# Mutating a minibinder against Alkalimarinus type III pantothenate kinase

The surface this binder covers is one face of a target helix, with a neighboring loop at one end and the loop that follows the helix at the other. Charged and nonpolar side chains lie side by side along it. The target is type III pantothenate kinase from Alkalimarinus, and the binder is a helical protein of 71 residues that meets it through helices 1 and 3.

Target sequence: MNLQIDAGNSFLKWRVLDGSKVVCRGRESTSAQQLMSDVDVWSEIQAVAISSVASEQVDGRLRDLFRVKLPDIEPVFASSEAFYGAVTNGYDNPRQLGVDRWLAIIASYSLCRESCFVVDCGSAITIDVVDGEGRHQGGYILPGLELMKQGLSSGTKKVEFESIELDSVQYGVNTTECVNGGAYFALLSVFEGLHARMKKEQIKRVIVTGGDGARVSGLLDFVEYHPDLVFEGLSLVTKGVK

Starting binder sequence: SEREELEAMALRLVDLVYQGGPSDFEEIMRLGRRIMERIEELGPSAEKFKELVERLLRQARKKHRAALAAQ

All structures and outcomes here are computed predictions, with no experimental confirmation. Each variant carries one binder mutation and is compared with the baseline, the best design up to that point.

## D15Y

Q: In binder helix 1, D15 forms a salt bridge with target R61. What happens when tyrosine takes its place?

A: The variant is predicted to bind better, and D15Y enters the baseline. Y15 lies against target A32, Q33 and R61, and binder V14 now reaches R61 too. Binder Q19 loses its hydrogen bonds to target R61 and the S31 backbone. The ring's broad contact across loop and helix probably outweighs the lost polar interactions.

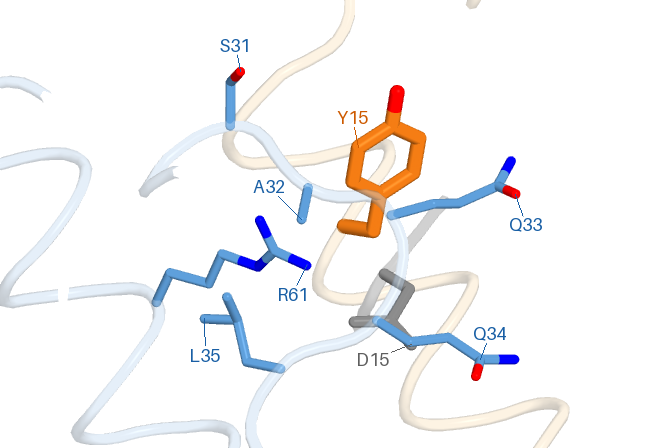
D15Y, with the old side chain in gray, the new one in orange, and target S31, A32, Q33, Q34, L35 and R61 in blue. These views use one predicted model apiece and draw its polar contacts as dashes; a bond that most other predictions lack is treated as absent in the text.

## Y18R

Q: Binder Y18, in helix 1, rests against target Q57, G60, R61 and D64, with hydrogen bonds that include those to D64 and the G60 backbone. How does arginine compare?

A: By the model, Y18R is far less likely to bind. R18 keeps the hydrogen bond to G60 and forms a salt bridge with D64, but it loses Q57 and comes close to the positive target R67. Charge repulsion and the loss of a flat ring over the small G60 are plausible causes.

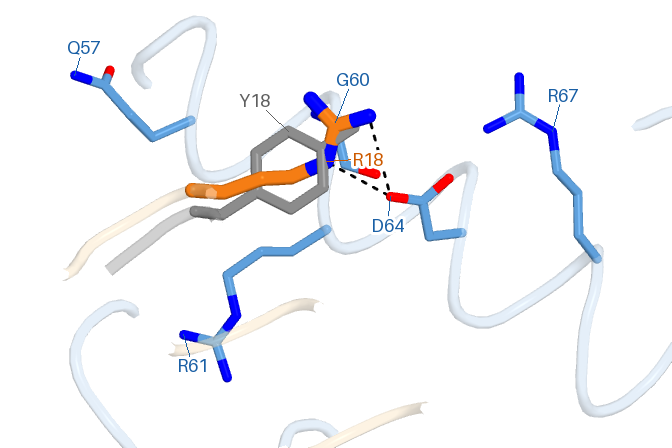
Y18R beside target Q57, G60, R61, D64 and R67.

## V14I

Q: V14 of binder helix 1 touches target R61 and D64. What does the extra carbon of isoleucine do?

A: V14I is predicted to be advantageous and joins D15Y in the baseline. I14 touches the same residues, while binder A10 loses contact with target V68, so the contacts do not explain the gain. Isoleucine may simply fill the space against the target helix more completely.

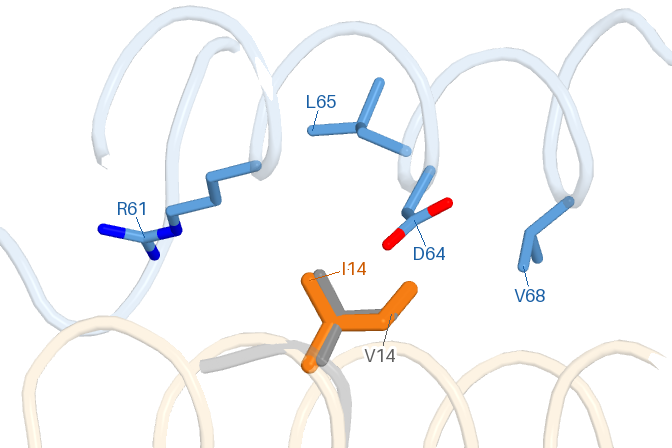
V14I with target R61, D64, L65 and V68.

## I14G

Q: Binder I14 now sits against target R61 and D64. What follows if glycine removes the side chain?

A: This variant is predicted to bind much worse. The model finds no reliable placement for the binder, so new contacts cannot be described. Glycine probably leaves a gap at the interface, and its flexibility may also loosen helix 1.

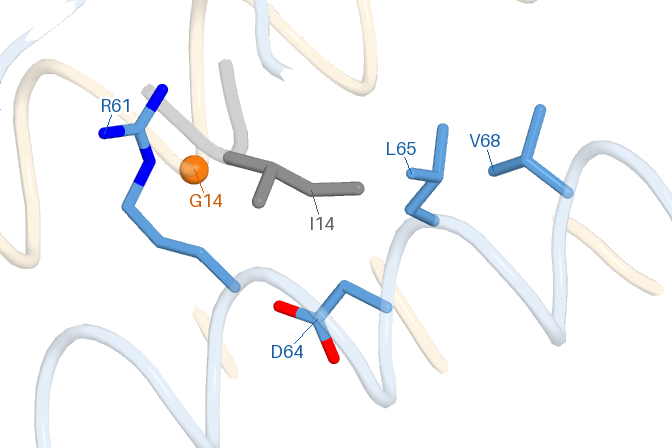
I14G near target R61, D64, L65 and V68.

## I14R

Q: The target residues that binder I14 touches, R61 and D64, are both charged. How does a long, positive arginine fare between them?

A: I14R is predicted to be severely damaging, and the arrangement of the complex becomes uncertain. Arginine could in principle pair with D64, but it would also approach R61 and is probably too long and polar for a space that suits valine and isoleucine.

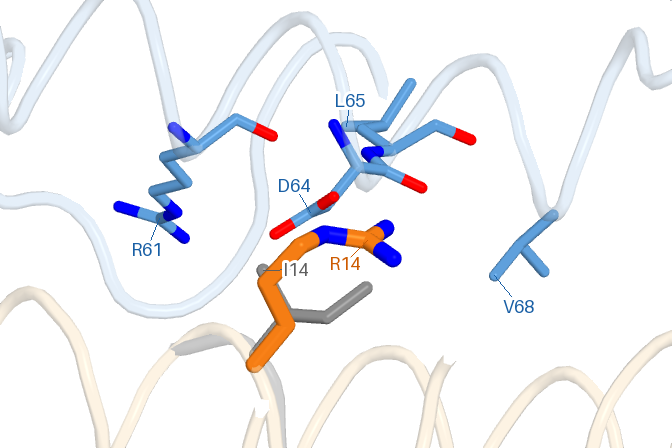
I14R laid onto the baseline's pose, with target R61, D64, L65 and V68.

## K48Q

Q: K48, in binder helix 3, leans on target P71 in the loop after the target helix. What is the effect of neutral glutamine?

A: The mutation is predicted to be tolerated, with about the same result as the baseline, which keeps K48. Q48 still touches P71. This suggests that the contact needs no positive charge and that the carbon atoms of either side chain can supply it.

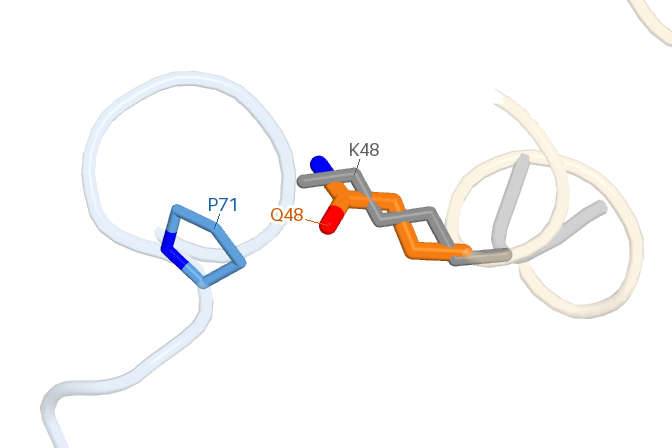
K48Q next to target P71.

## I14D

Q: Back in helix 1, binder I14 contacts target R61 and D64. What about a short, negative aspartate here?

A: The model makes this variant far less likely to bind and gives no trustworthy bound structure. Any attraction to R61 is probably outweighed by repulsion from D64 and the cost of stripping water from a charged group.

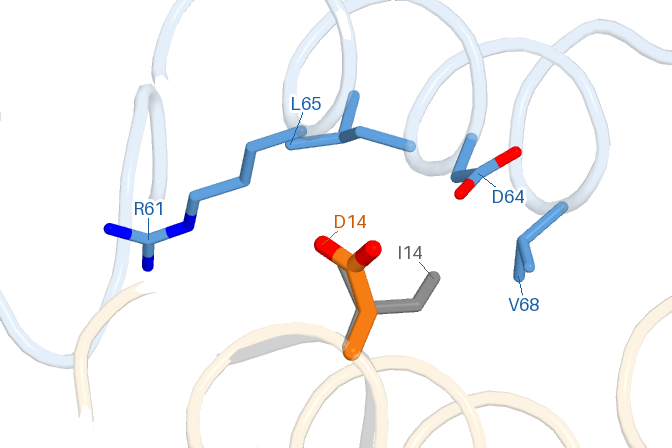
I14D overlaid on the baseline's pose, near target R61, D64, L65 and V68.

## I14H

Q: Histidine is mostly uncharged at neutral pH. How does it perform in place of binder I14, against target R61 and D64?

A: Predicted binding is much worse, and the binder cannot be placed with confidence. A flat, polar ring may fit this space poorly. Taken together, these variants suggest that position 14 needs a compact, nonpolar side chain despite its charged neighbors.

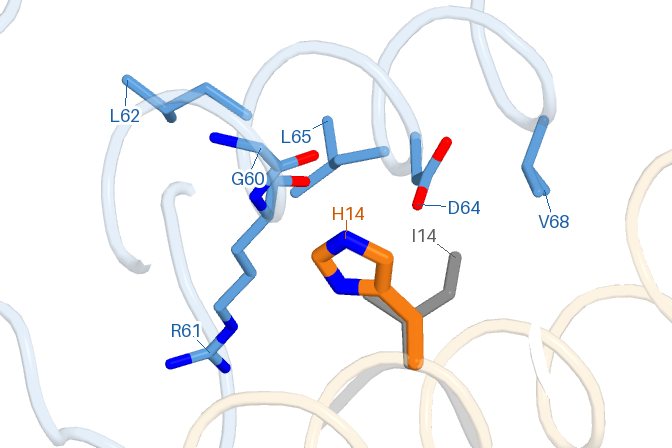
I14H set on the baseline's pose, with target G60, R61, L62, D64, L65 and V68.

## R55Y

Q: Binder R55, in helix 3, forms a salt bridge with target D64 but lies near the like charge of target R67. What comes of exchanging it for tyrosine?

A: R55Y is predicted to be highly damaging. No dependable complex emerges, so the contacts of Y55 are unknown. The likely reading is that the salt bridge is worth more than the nearby repulsion costs, although the ring's bulk could also contribute.

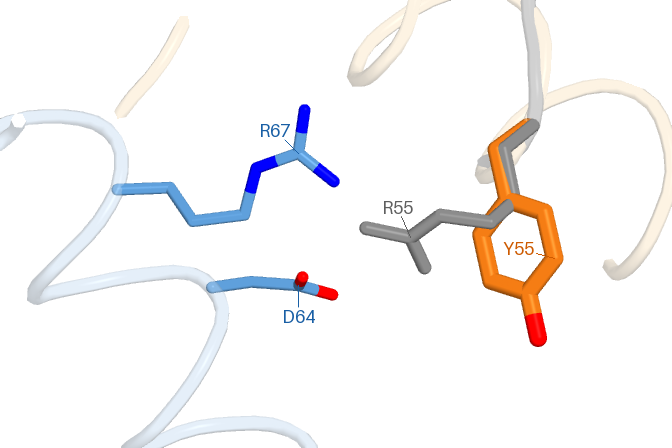
R55Y laid onto the baseline's pose, beside target D64 and R67.

## Y15R

Q: Binder Y15 stretches from helix 1 across target A32, Q33 and R61. What changes with arginine?

A: The variant is much less likely to bind, by the model. R15 touches only Q33, and binder L11 loses target L65. Binder Q19 recovers its hydrogen bonds to target S31 and R61, which is evidently not enough. Arginine lacks the aromatic ring and is probably repelled by R61.

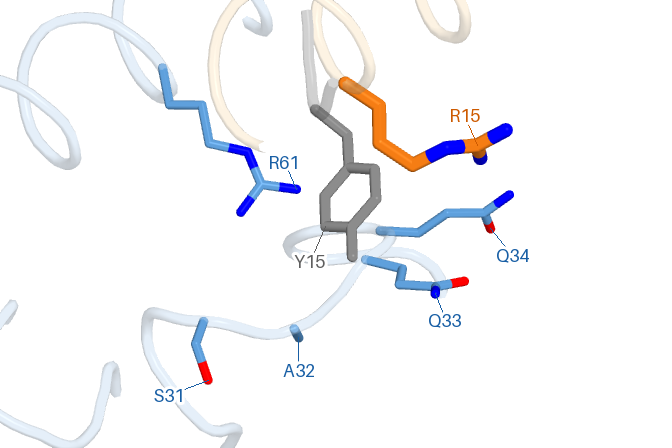
Y15R with target S31, A32, Q33, Q34 and R61.

## L52Y

Q: In the baseline, L52 of binder helix 3 rests on target D64. How does the larger tyrosine compare?

A: L52Y is predicted to bind far worse. Y52 contacts target R67 instead of D64. The ring may be too large for the space leucine occupies, and so turns aside and gives up the close fit.

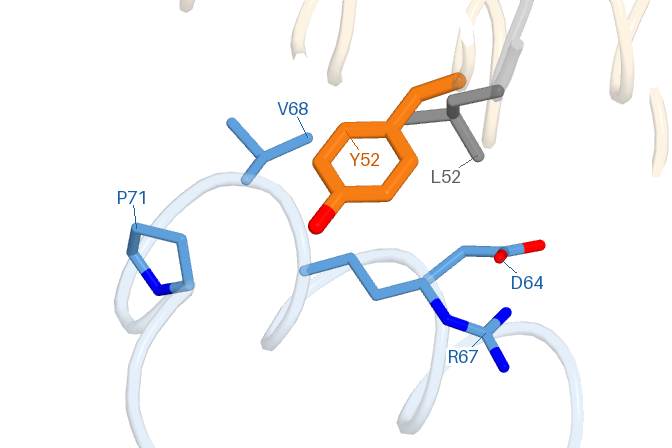
L52Y near target D64, R67, V68 and P71.

## Y15L

Q: Leucine offers a nonpolar surface without a ring. What happens when it replaces binder Y15 against target A32, Q33 and R61?

A: The mutation is predicted to be very damaging. L15 retains only Q33, while binder L11 loses target L65 and binder I14 loses R61. Since leucine and arginine both lose A32 and R61, tyrosine's advantage probably comes from its flat shape and reach, which may also help seat the rest of helix 1.

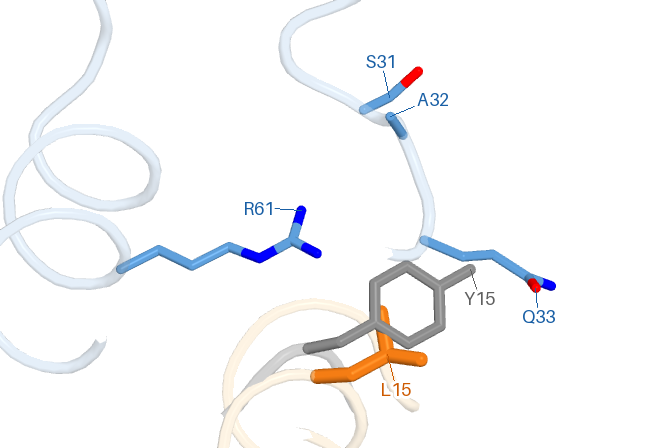
Y15L beside target S31, A32, Q33 and R61.

## Y18S

Q: Binder Y18 covers target Q57, G60, R61 and D64, and hydrogen bonds to D64 and the G60 backbone. What is the result with serine, which also carries a hydroxyl?

A: Binding is predicted to be far worse. S18 touches R61 and has a backbone hydrogen bond with Q57, but the interactions with G60 and D64 are gone. Alongside Y18R, this suggests that the position needs the ring, both to cover the target helix and to hold the hydroxyl within reach of its partners.

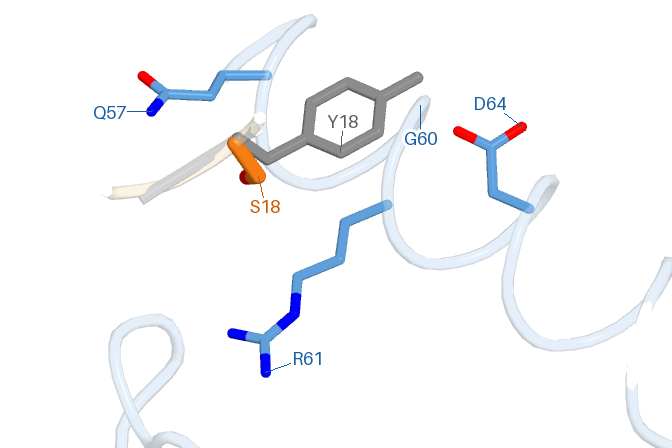
Y18S with target Q57, G60, R61 and D64.

## Q19D

Q: Q19 of binder helix 1 touches target S31 and R61. What does a negative aspartate do here?

A: By the model, Q19D is less likely to bind. D19 forms a salt bridge with R61 but no longer touches S31. As at position 15, reaching the loop as well as the helix seems more useful than pairing charges with R61.

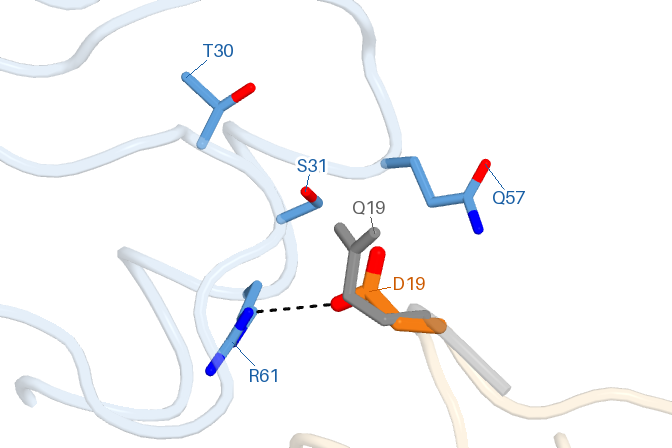
Q19D near target T30, S31, Q57 and R61.

## F49V

Q: Binder F49, in helix 3, makes a nonpolar contact with target V68. How does the smaller valine fare?

A: F49V is predicted to be damaging. V49 loses V68 and only grazes target R67. Binder A10 regains V68, and binder K48 adds a hydrogen bond to the target P71 backbone and a salt bridge with target D72. These additions apparently do not make up for the ring's cover over V68.

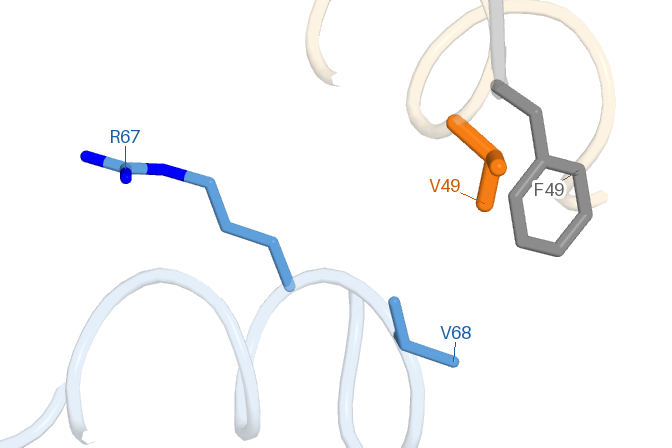
F49V next to target R67 and V68.

## L52Q

Q: Binder L52 lies against the charged target D64. What follows from glutamine, which is similar in size but polar?

A: This variant is far less likely to bind, according to the model, and its position on the target is unresolved. Together with L52Y, the result suggests that both moderate size and nonpolar character matter here, whether for the interface or for the binder's own fold.

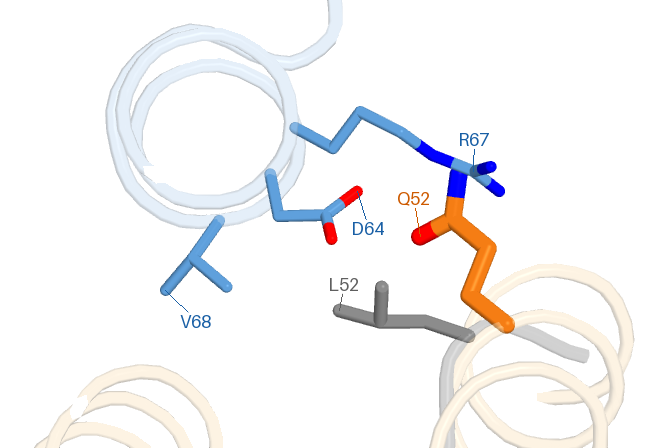
L52Q overlaid on the baseline's pose, with target D64, R67 and V68.

## The final design

The best design carries V14I and D15Y. It is predicted to bind far better than the starting binder, and its interface is modelled with confidence.

Final binder sequence: SEREELEAMALRLIYLVYQGGPSDFEEIMRLGRRIMERIEELGPSAEKFKELVERLLRQARKKHRAALAAQ

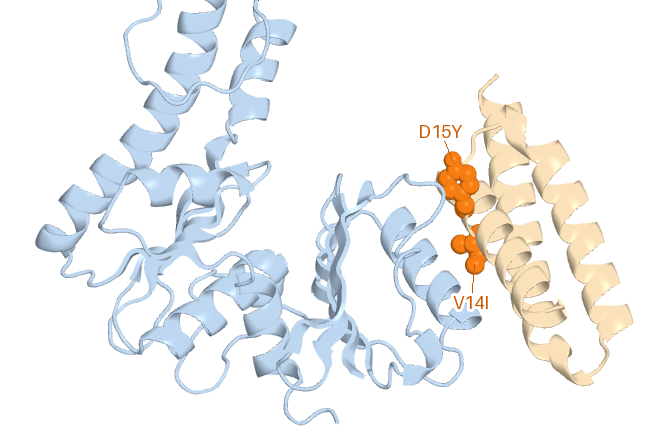
The final complex, with the target in pale blue, the binder in pale orange, and the side chains from V14I and D15Y as orange spheres.

## What this target wants from a binder

The predictions favor close packing around target R61 and D64, charged though both are. On binder helix 1, that means isoleucine at 14, tyrosine at 15 to span R61 and the loop at A32 and Q33, and tyrosine at 18 to cover G60 and hydrogen bond with its backbone and with D64. Glutamine is preferred to aspartate at 19.

On binder helix 3, they favor phenylalanine at 49 against target V68, leucine at 52 against D64, and arginine at 55 for its salt bridge with D64. Position 48 accepts lysine or glutamine. In the final model, binder E7 also pairs with target K69 and binder L11 touches target L65 and V68, but neither position is tested by mutation.

The predictions argue against glycine, charged residues or histidine at 14, arginine or leucine at 15, arginine or serine at 18, a small side chain at 49, a bulky or polar one at 52, and tyrosine at 55. A new salt bridge alone is a poor guide on this surface: Y18R, Q19D and F49V each gain one while giving up packing, and each is predicted to bind worse.